Student: The target is the cAMP-binding domain of a Sphingobacterium CRP or protein kinase regulatory subunit: MKREKYIELNDYLSRIQGDWEVRYPGLERHLQLEQLCSHEWLHYEPGCSYLVLEGVLGKYKKKSPQRYVIRAEPILTALEPSPTRFKALSDALLYKIDQQSLYELHWVYTDMIQLNHRIWLDHHKYLEYRTNLLEQPKGERLDIFRKDYQAVIPLITRKELAQYLSISEEYLRQLF

The starting design is a 77-residue minibinder: RRRFIRKIQKAVSGDPPIKSFFDRFLEEAEFESESSSSGSIRSVVIEIIEKKVKKSKNPEEQVAIFQMSQVLIVIFD

Co-folded model of the target and the binder:
């Protein structure tokens, strides 16, 4: 590998576009590394995209958990500030690409908009994850979440987990 | 729906290239929504963007589509 975290990038992009290395050679040169300490908030920057390489982040509206982000999962930042913010739940390392670089890619690569569209569609999967989870029977939610987001479990309190799964702390204790 | 469309129009009013594409986009979304029994505006929006991606020929058009997708992140979030 030319860069240590290329494996994480390849894990994500291969799922999105299997031939990405052929279509977008050298894409990694447009990416920057950003490091966060545990409990640090991700600084808002309009139109940035991130990919988690190490660690875990949580998306919060005030103190209410909305989403978790683990290794090889993306964060797409809106052009306008949102009432939600991302917090590092552990020490974290991310790839970052700013808005200007994202625009420039459309002149660097033929059909860059195809990759962008696939990333954009993939983003909607993460927007719907919790909604779909909460449509499941309460007794199944922990097992489903643990299977998909095992790395998150030790980093959050039982209270927060119960809030995210929309079950009581007492009920959650029974499931363990 | 019409409240949702107005929110988009307001959000893009300060950027003429984005506003131009969104005006055309919203016109298509209203037409397709009225001619379809589907109730999901999100599905209609995704379909329209997919068509524009497939039709796009040059970086200027593709950048405008990219800007449109970025505006939609905040609205669907």
């Amino acid at each position: 590998m030319k860069r240590e975290k290329y494996i994480e990038l390849n894990d994500y992009l291969s799922r999105i576009q299997g031939d990405w290395e052929v279509r977008y050679p050298g894409l990694e040169r447009h990416l920057q590394l950003e490091q966060l300490c545990s409990h640090e908030w991700l600084h808002y920057e309009p139109g940035c995209s991130y990919l988690v390489l190490e660690g875990v982040l949580g998306k919060y509206k005030k103190k209410s958990p909305q989403r978790y982000v683990i290794r090889a999962e993306p964060i797409l930042t809106a052009l306008e500030p949102s009432p939600t913010r991302f917090k590092a739940l552990s020490d974290a390392l991310l790839y970052k690409i700013d808005q200007q670089s994202l625009y420039e890619l459309h002149w660097v690569y033929t059909d860059m908009i195809q990759l962008n569209h696939r990333i954009w569609l993939d983003h909607h999967k993460y927007l719907e994850y919790r909604t779909n989870l909460l449509e499941q029977p309460k007794g199944e939610r922990l097992d489903i979440f643990r299977k998909d987001y095992q790395a998150v479990i030790p980093l959050i309190t039982r209270k927060e987990l119960a809030q995210y799964l929309s079950i009581s702390e007492e009920y959650l204790r029974q499931l363990f | 729906r019409r409240r949702f469309i107005r929110k988009i129009q307001k959000a893009v009013s300060g950027d003429p290239p984005i506003k131009s594409f969104f005006d055309r986009f919203l016109e298509e979304a209203e037409f397709e929504s009225e001619s379809s029994s589907s109730g999901s505006i999100r599905s209609v929006v995704i379909e329209i963007i997919e068509k524009k991606v497939k039709k796009s020929k040059n970086p200027e058009e593709q950048v405008a589509i990219f800007q449109m997708s970025q505006v939609l992140i905040v609205i669907f979030d």

How does it sit?

Tutor: Its fourth helix lies along the target's Y103, H106, W107, I113 and W120, and its third helps cover I113 and W120. Just beyond the fourth, binder D77 forms a salt bridge with target K59. All structures and binding outcomes here are computed, not measured.

Student: What happens with F66W+Q70Y+D77N?

Tutor: Predicted binding is much weaker, and no reliable pose emerges. Binder F66 normally nestles among target L102, Y103, H106 and N116. Larger rings at 66 and 70 may crowd the interface, while N77 lacks the salt bridge's charge.

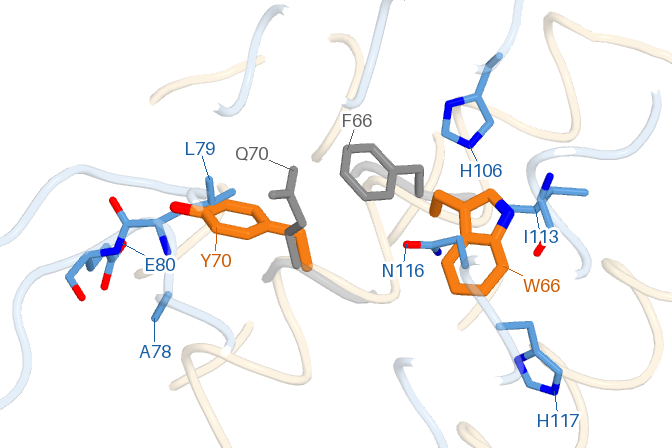
F66W and Q70Y overlaid on the earlier pose near target L79, H106 and N116, with old side chains gray, new ones orange and target residues blue. Dashes in these pictures mark polar contacts in a single prediction; the text goes by what most predictions agree on, which may be fewer bonds.

Student: And R2P+S69Q?

Tutor: A large predicted gain. Binder position 2 makes no lasting contact either way. Q69 keeps serine's hydrogen bonds to target N116 and W120 and adds one to H117, so its longer polar side chain is the likelier cause. This candidate becomes the template for further swaps.

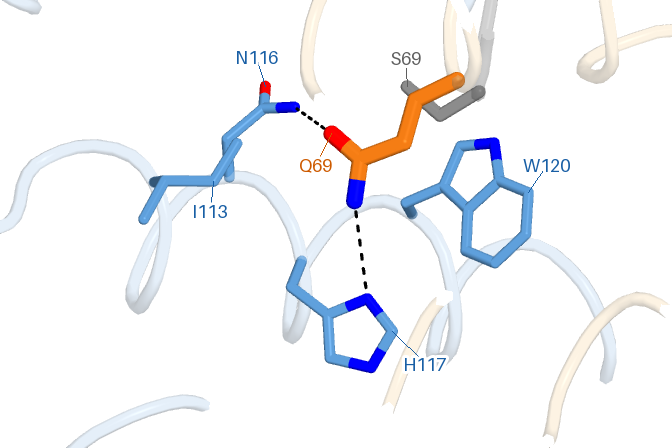
S69Q with target N116, H117 and W120.

Student: What about I46V+Q70A?

Tutor: Predicted affinity is far lower. In the third helix, V46 still touches target W120 but loses L121. Alanine gives up the hydrogen bond from binder Q70 to target G47's backbone. Both side chains may be too short.

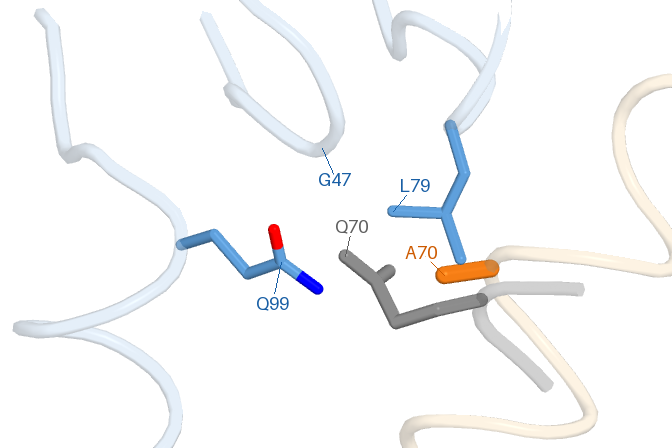
Q70A with target G47, L79 and Q99.

Student: How does I49L+F66I+D77T fare?

Tutor: It is predicted to be harmful. L49 adds contact with target H117, but I66 trades target L102 and N116 for I113, and the salt bridge to target K59 disappears. Isoleucine may fill the space less well than a flat ring.

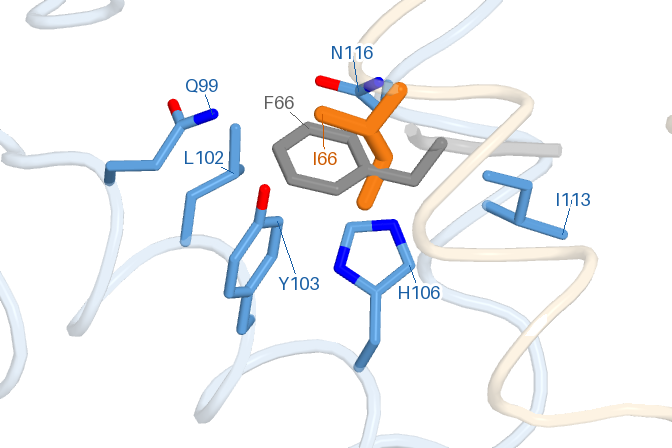
F66I with target L102, Y103, H106 and N116.

Student: What does I46T+E60D do?

Tutor: Predicted binding is weaker. The smaller, more polar T46 only grazes target W120 and L121, and D60 scarcely reaches target W107. Thinner packing plausibly explains it.

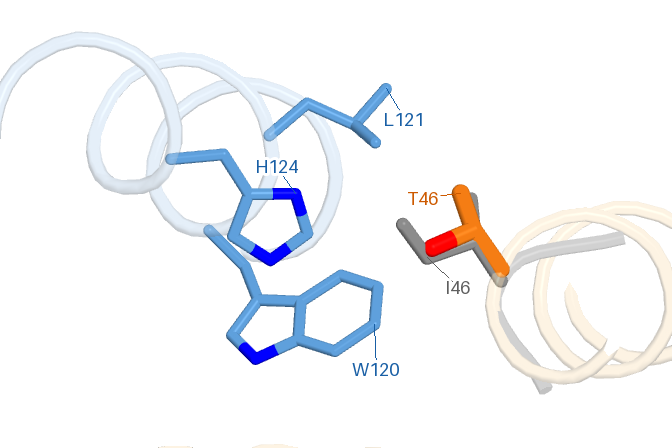
I46T with target W120, L121 and H124.

Student: And Q62N+L72V?

Tutor: The predicted loss is large. Binder Q62 hydrogen-bonds to target D111, whereas the shorter asparagine bonds to T110's backbone. V72 still meets target W120, with less bulk to offer. Either shortening could matter.

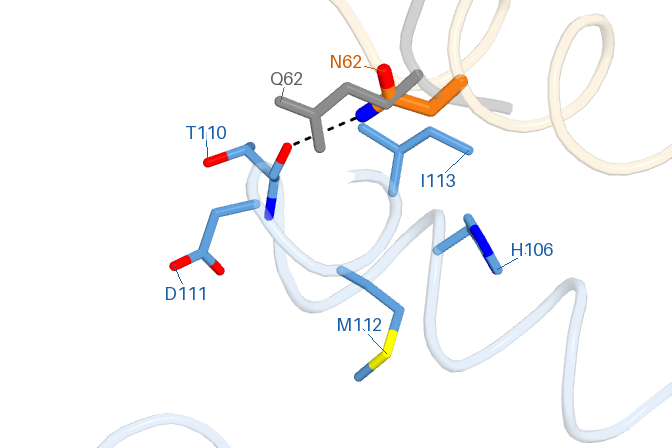
Q62N with target T110, D111 and I113.

Student: What comes of V53L+Q62W+Q69L?

Tutor: Much lower predicted affinity, with no dependable pose. Neither new side chain at 62 or 69 can replace glutamine's amide, which bonds to target D111 in one case and N116 and H117 in the other. Extra bulk near target I113 may also interfere.

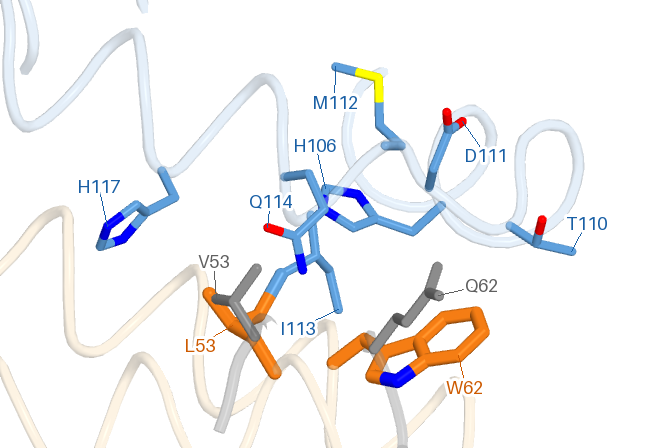
Q62W and V53L with target D111, I113 and H117.

Student: How about Q62I+F76M?

Tutor: This is predicted to be very harmful. I62 rests against target T110 and I113 but cannot bond to D111. At the fourth helix's end, M76 keeps target W120 and H124 but loses H123, which the phenylalanine ring reaches.

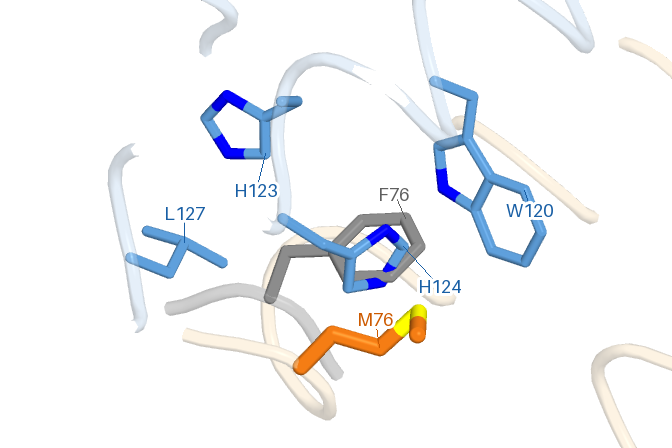
F76M with target W120, H123 and H124.

Student: What about I49V+Q62D+V71R?

Tutor: Predicted affinity is lower. V49 retains target W120 and R71 leans on target L79, but D62 loses the bond to target D111. Two nearby negative charges may also repel.

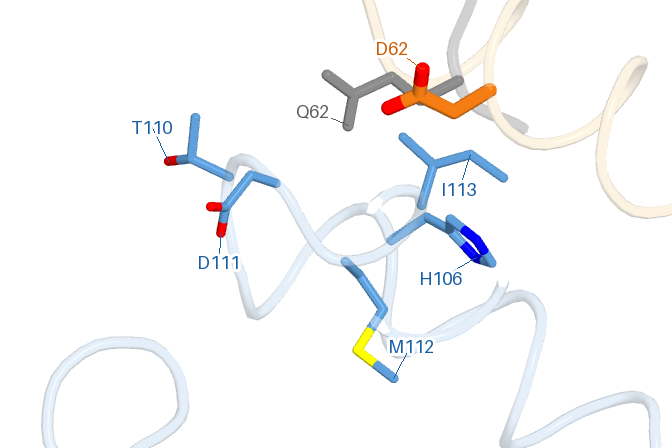
Q62D with target D111 and I113.

Student: And Q69W+D77S?

Tutor: Predicted binding is far weaker. W69 still bonds to target H117 but no longer to N116 or W120. Binder I46 and I49 lose their hold on target W120, suggesting the big ring disrupts that cluster. Serine also gives up the salt bridge.

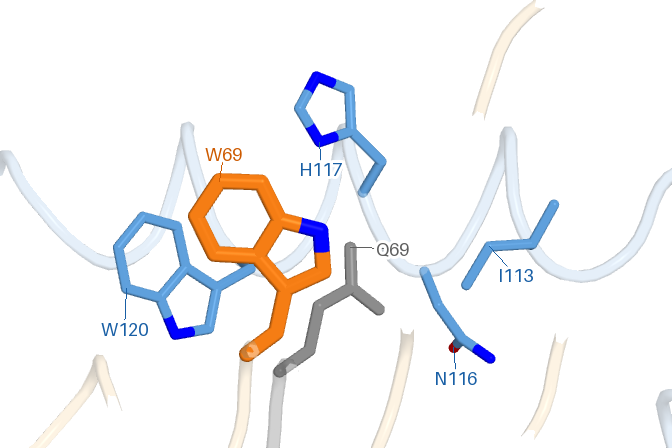
Q69W with target N116, H117 and W120.

Student: What is the result for F66Y+L72W?

Tutor: A large predicted loss. Y66 keeps phenylalanine's neighbours, though its hydroxyl may be awkward to bury. W72 hardly contacts target W120, and binder F76 loses that ring too, so bulk at 72 may disturb the packing.

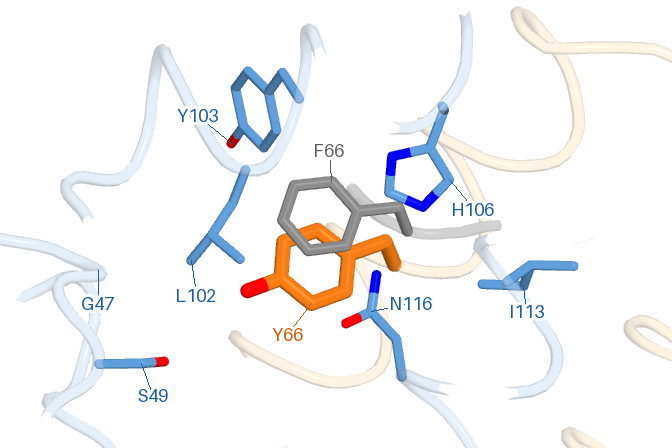
F66Y with target L102, Y103, H106 and N116.

Student: How does R3K+E60F do?

Tutor: Predicted affinity falls sharply. Binder position 3 has no persistent contact before or after, and F60 lies against target W107 as glutamate does. Binder V63 loses target H106 and binder I73 loses target T77, but the contacts don't explain so large a drop.

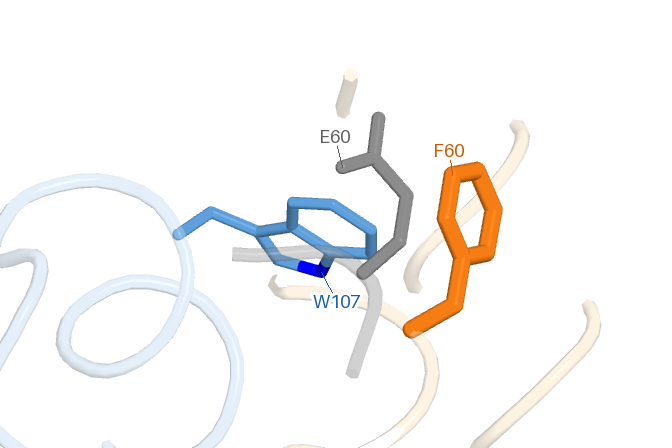
E60F with target W107.

Student: And V71E+V74Q?

Tutor: The pair is predicted to be harmless, with no clear gain. Position 71 still only brushes target L79. Q74 reaches target A78 and bonds to E80's backbone, but binder I73 loses target T77 and A78, perhaps cancelling the benefit. The template stays.

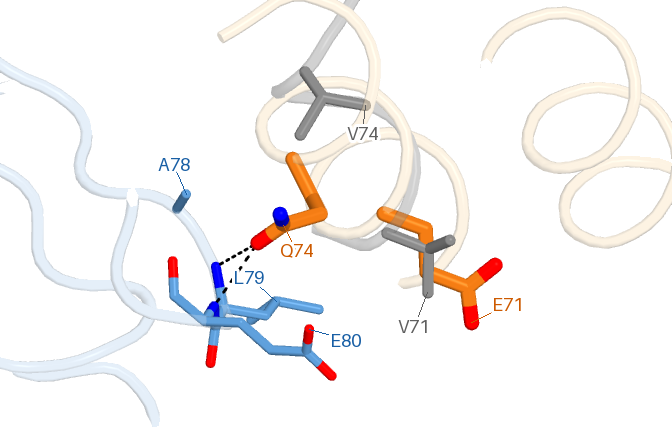
V74Q and V71E with target A78, L79 and E80.

Student: What happens with I49W+Q70Y?

Tutor: Predicted binding is much weaker. Y70 keeps the bond to target G47 and adds contact with Q99. W49 spreads onto target H117, while binder Q69 loses its bonds to target H117 and W120. The new packing may cost more valuable polar contacts.

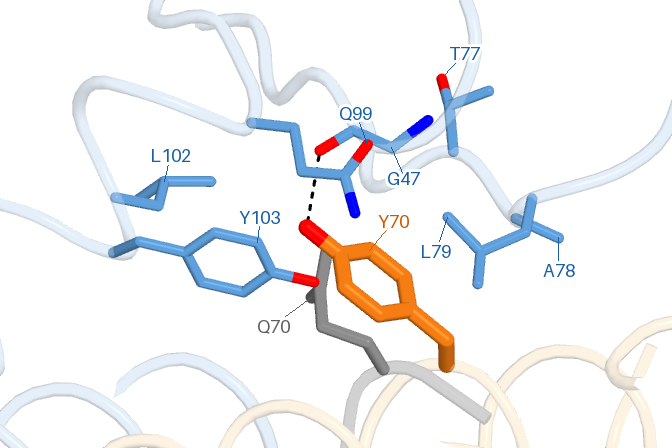
Q70Y with target G47, L79 and Q99.

Student: What about Q70L+I73V?

Tutor: There is a predicted loss. L70 touches target G47, L79 and Q99, but its side chain cannot hydrogen-bond. The smaller V73 trades target T77 for L76, and binder Q69 loses its bond to target N116.

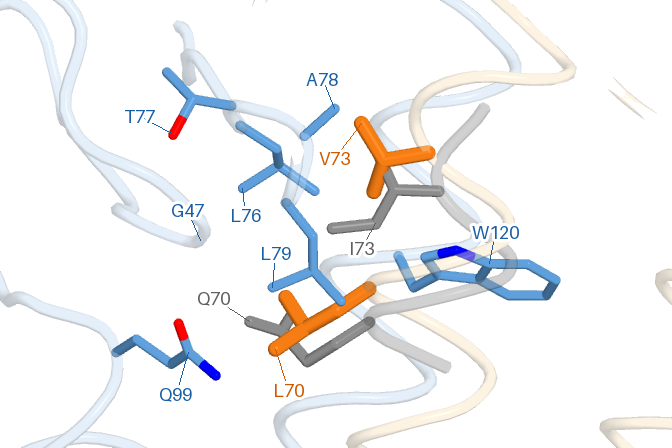
Q70L and I73V with target G47, L76, T77 and L79.

Student: And P59A+I73D?

Tutor: Predicted affinity is lower. A59 keeps target W107 and adds H106. D73 bonds to target W120 but loses T77, and a charge may sit poorly where isoleucine packs.

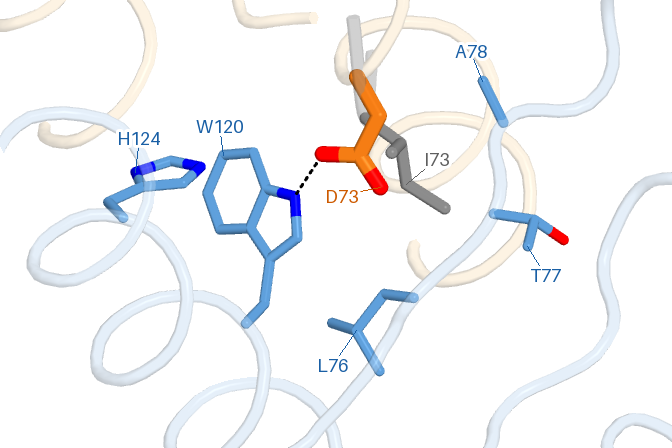
I73D with target T77, A78 and W120.

Student: How does G39K+P59T+E60G fare?

Tutor: It is predicted to be helpful and becomes the template. Binder loop position 39 stays clear of the target, T59 touches target W107 as proline does, and G60 nearly lets go of it. The contacts don't explain the gain, and no single swap can take credit.

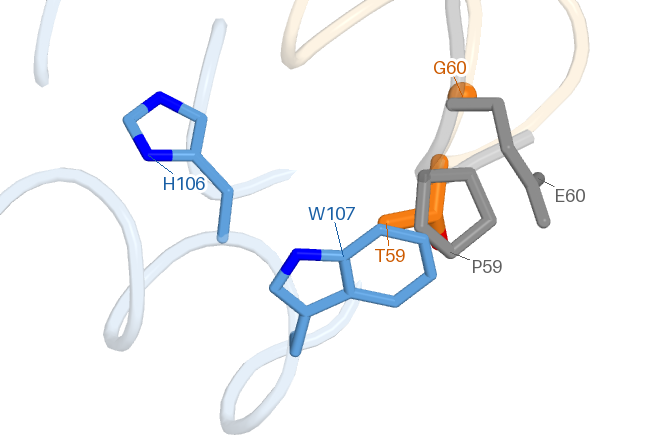
P59T and E60G with target H106 and W107.

Student: What does I73V+V74Q do?

Tutor: Predicted binding is weaker. Q74 meets target A78 and E80, but V73 loses target T77 and A78 while picking up H123. Binder F76 also loses target W120. Since Q74 is tolerated in V71E+V74Q, the shortened 73 is the likelier cause.

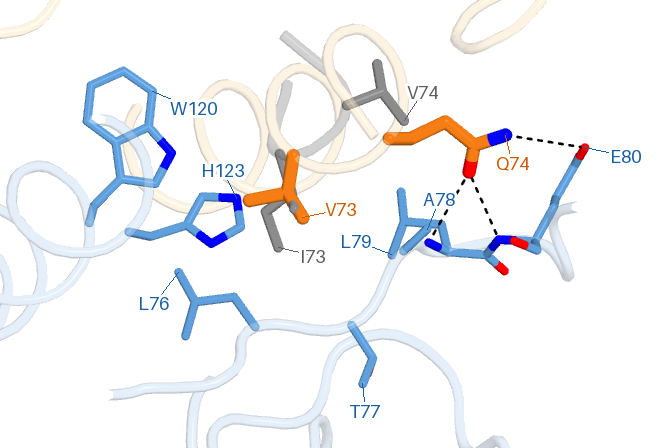
I73V and V74Q with target T77, A78, E80 and H123.

Student: Which design is best overall?

Tutor: The one carrying R2P+S69Q and G39K+P59T+E60G, with a confidently modelled interface and much stronger predicted binding than the start: RPRFIRKIQKAVSGDPPIKSFFDRFLEEAEFESESSSSKSIRSVVIEIIEKKVKKSKNTGEQVAIFQMQQVLIVIFD

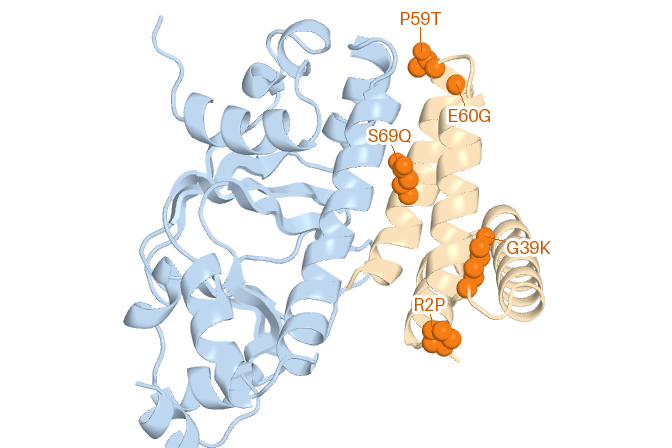
The final complex, with the target pale blue, the binder pale orange and side chains that differ from the start as orange spheres.

Student: So what does this target want from a binder?

Tutor: The predictions favor hydrophobic cover for target W120 from binder I46, I49, L72 and F76. They favor phenylalanine at 66 against target Y103 and H106, and isoleucine at 73 on the strand around target A78.

Among these, they favor polar side chains with the right reach: Q69 for target N116 and H117, Q62 for target D111, Q70 for target G47's backbone, and D77 for target K59. Binder positions 71 and 74 appear more tolerant.

They argue against shortening the packing side chains, replacing those glutamines, dropping the salt bridge, or crowding the interface with tryptophan or tyrosine. Because the swaps come in groups, each individual preference remains an inference.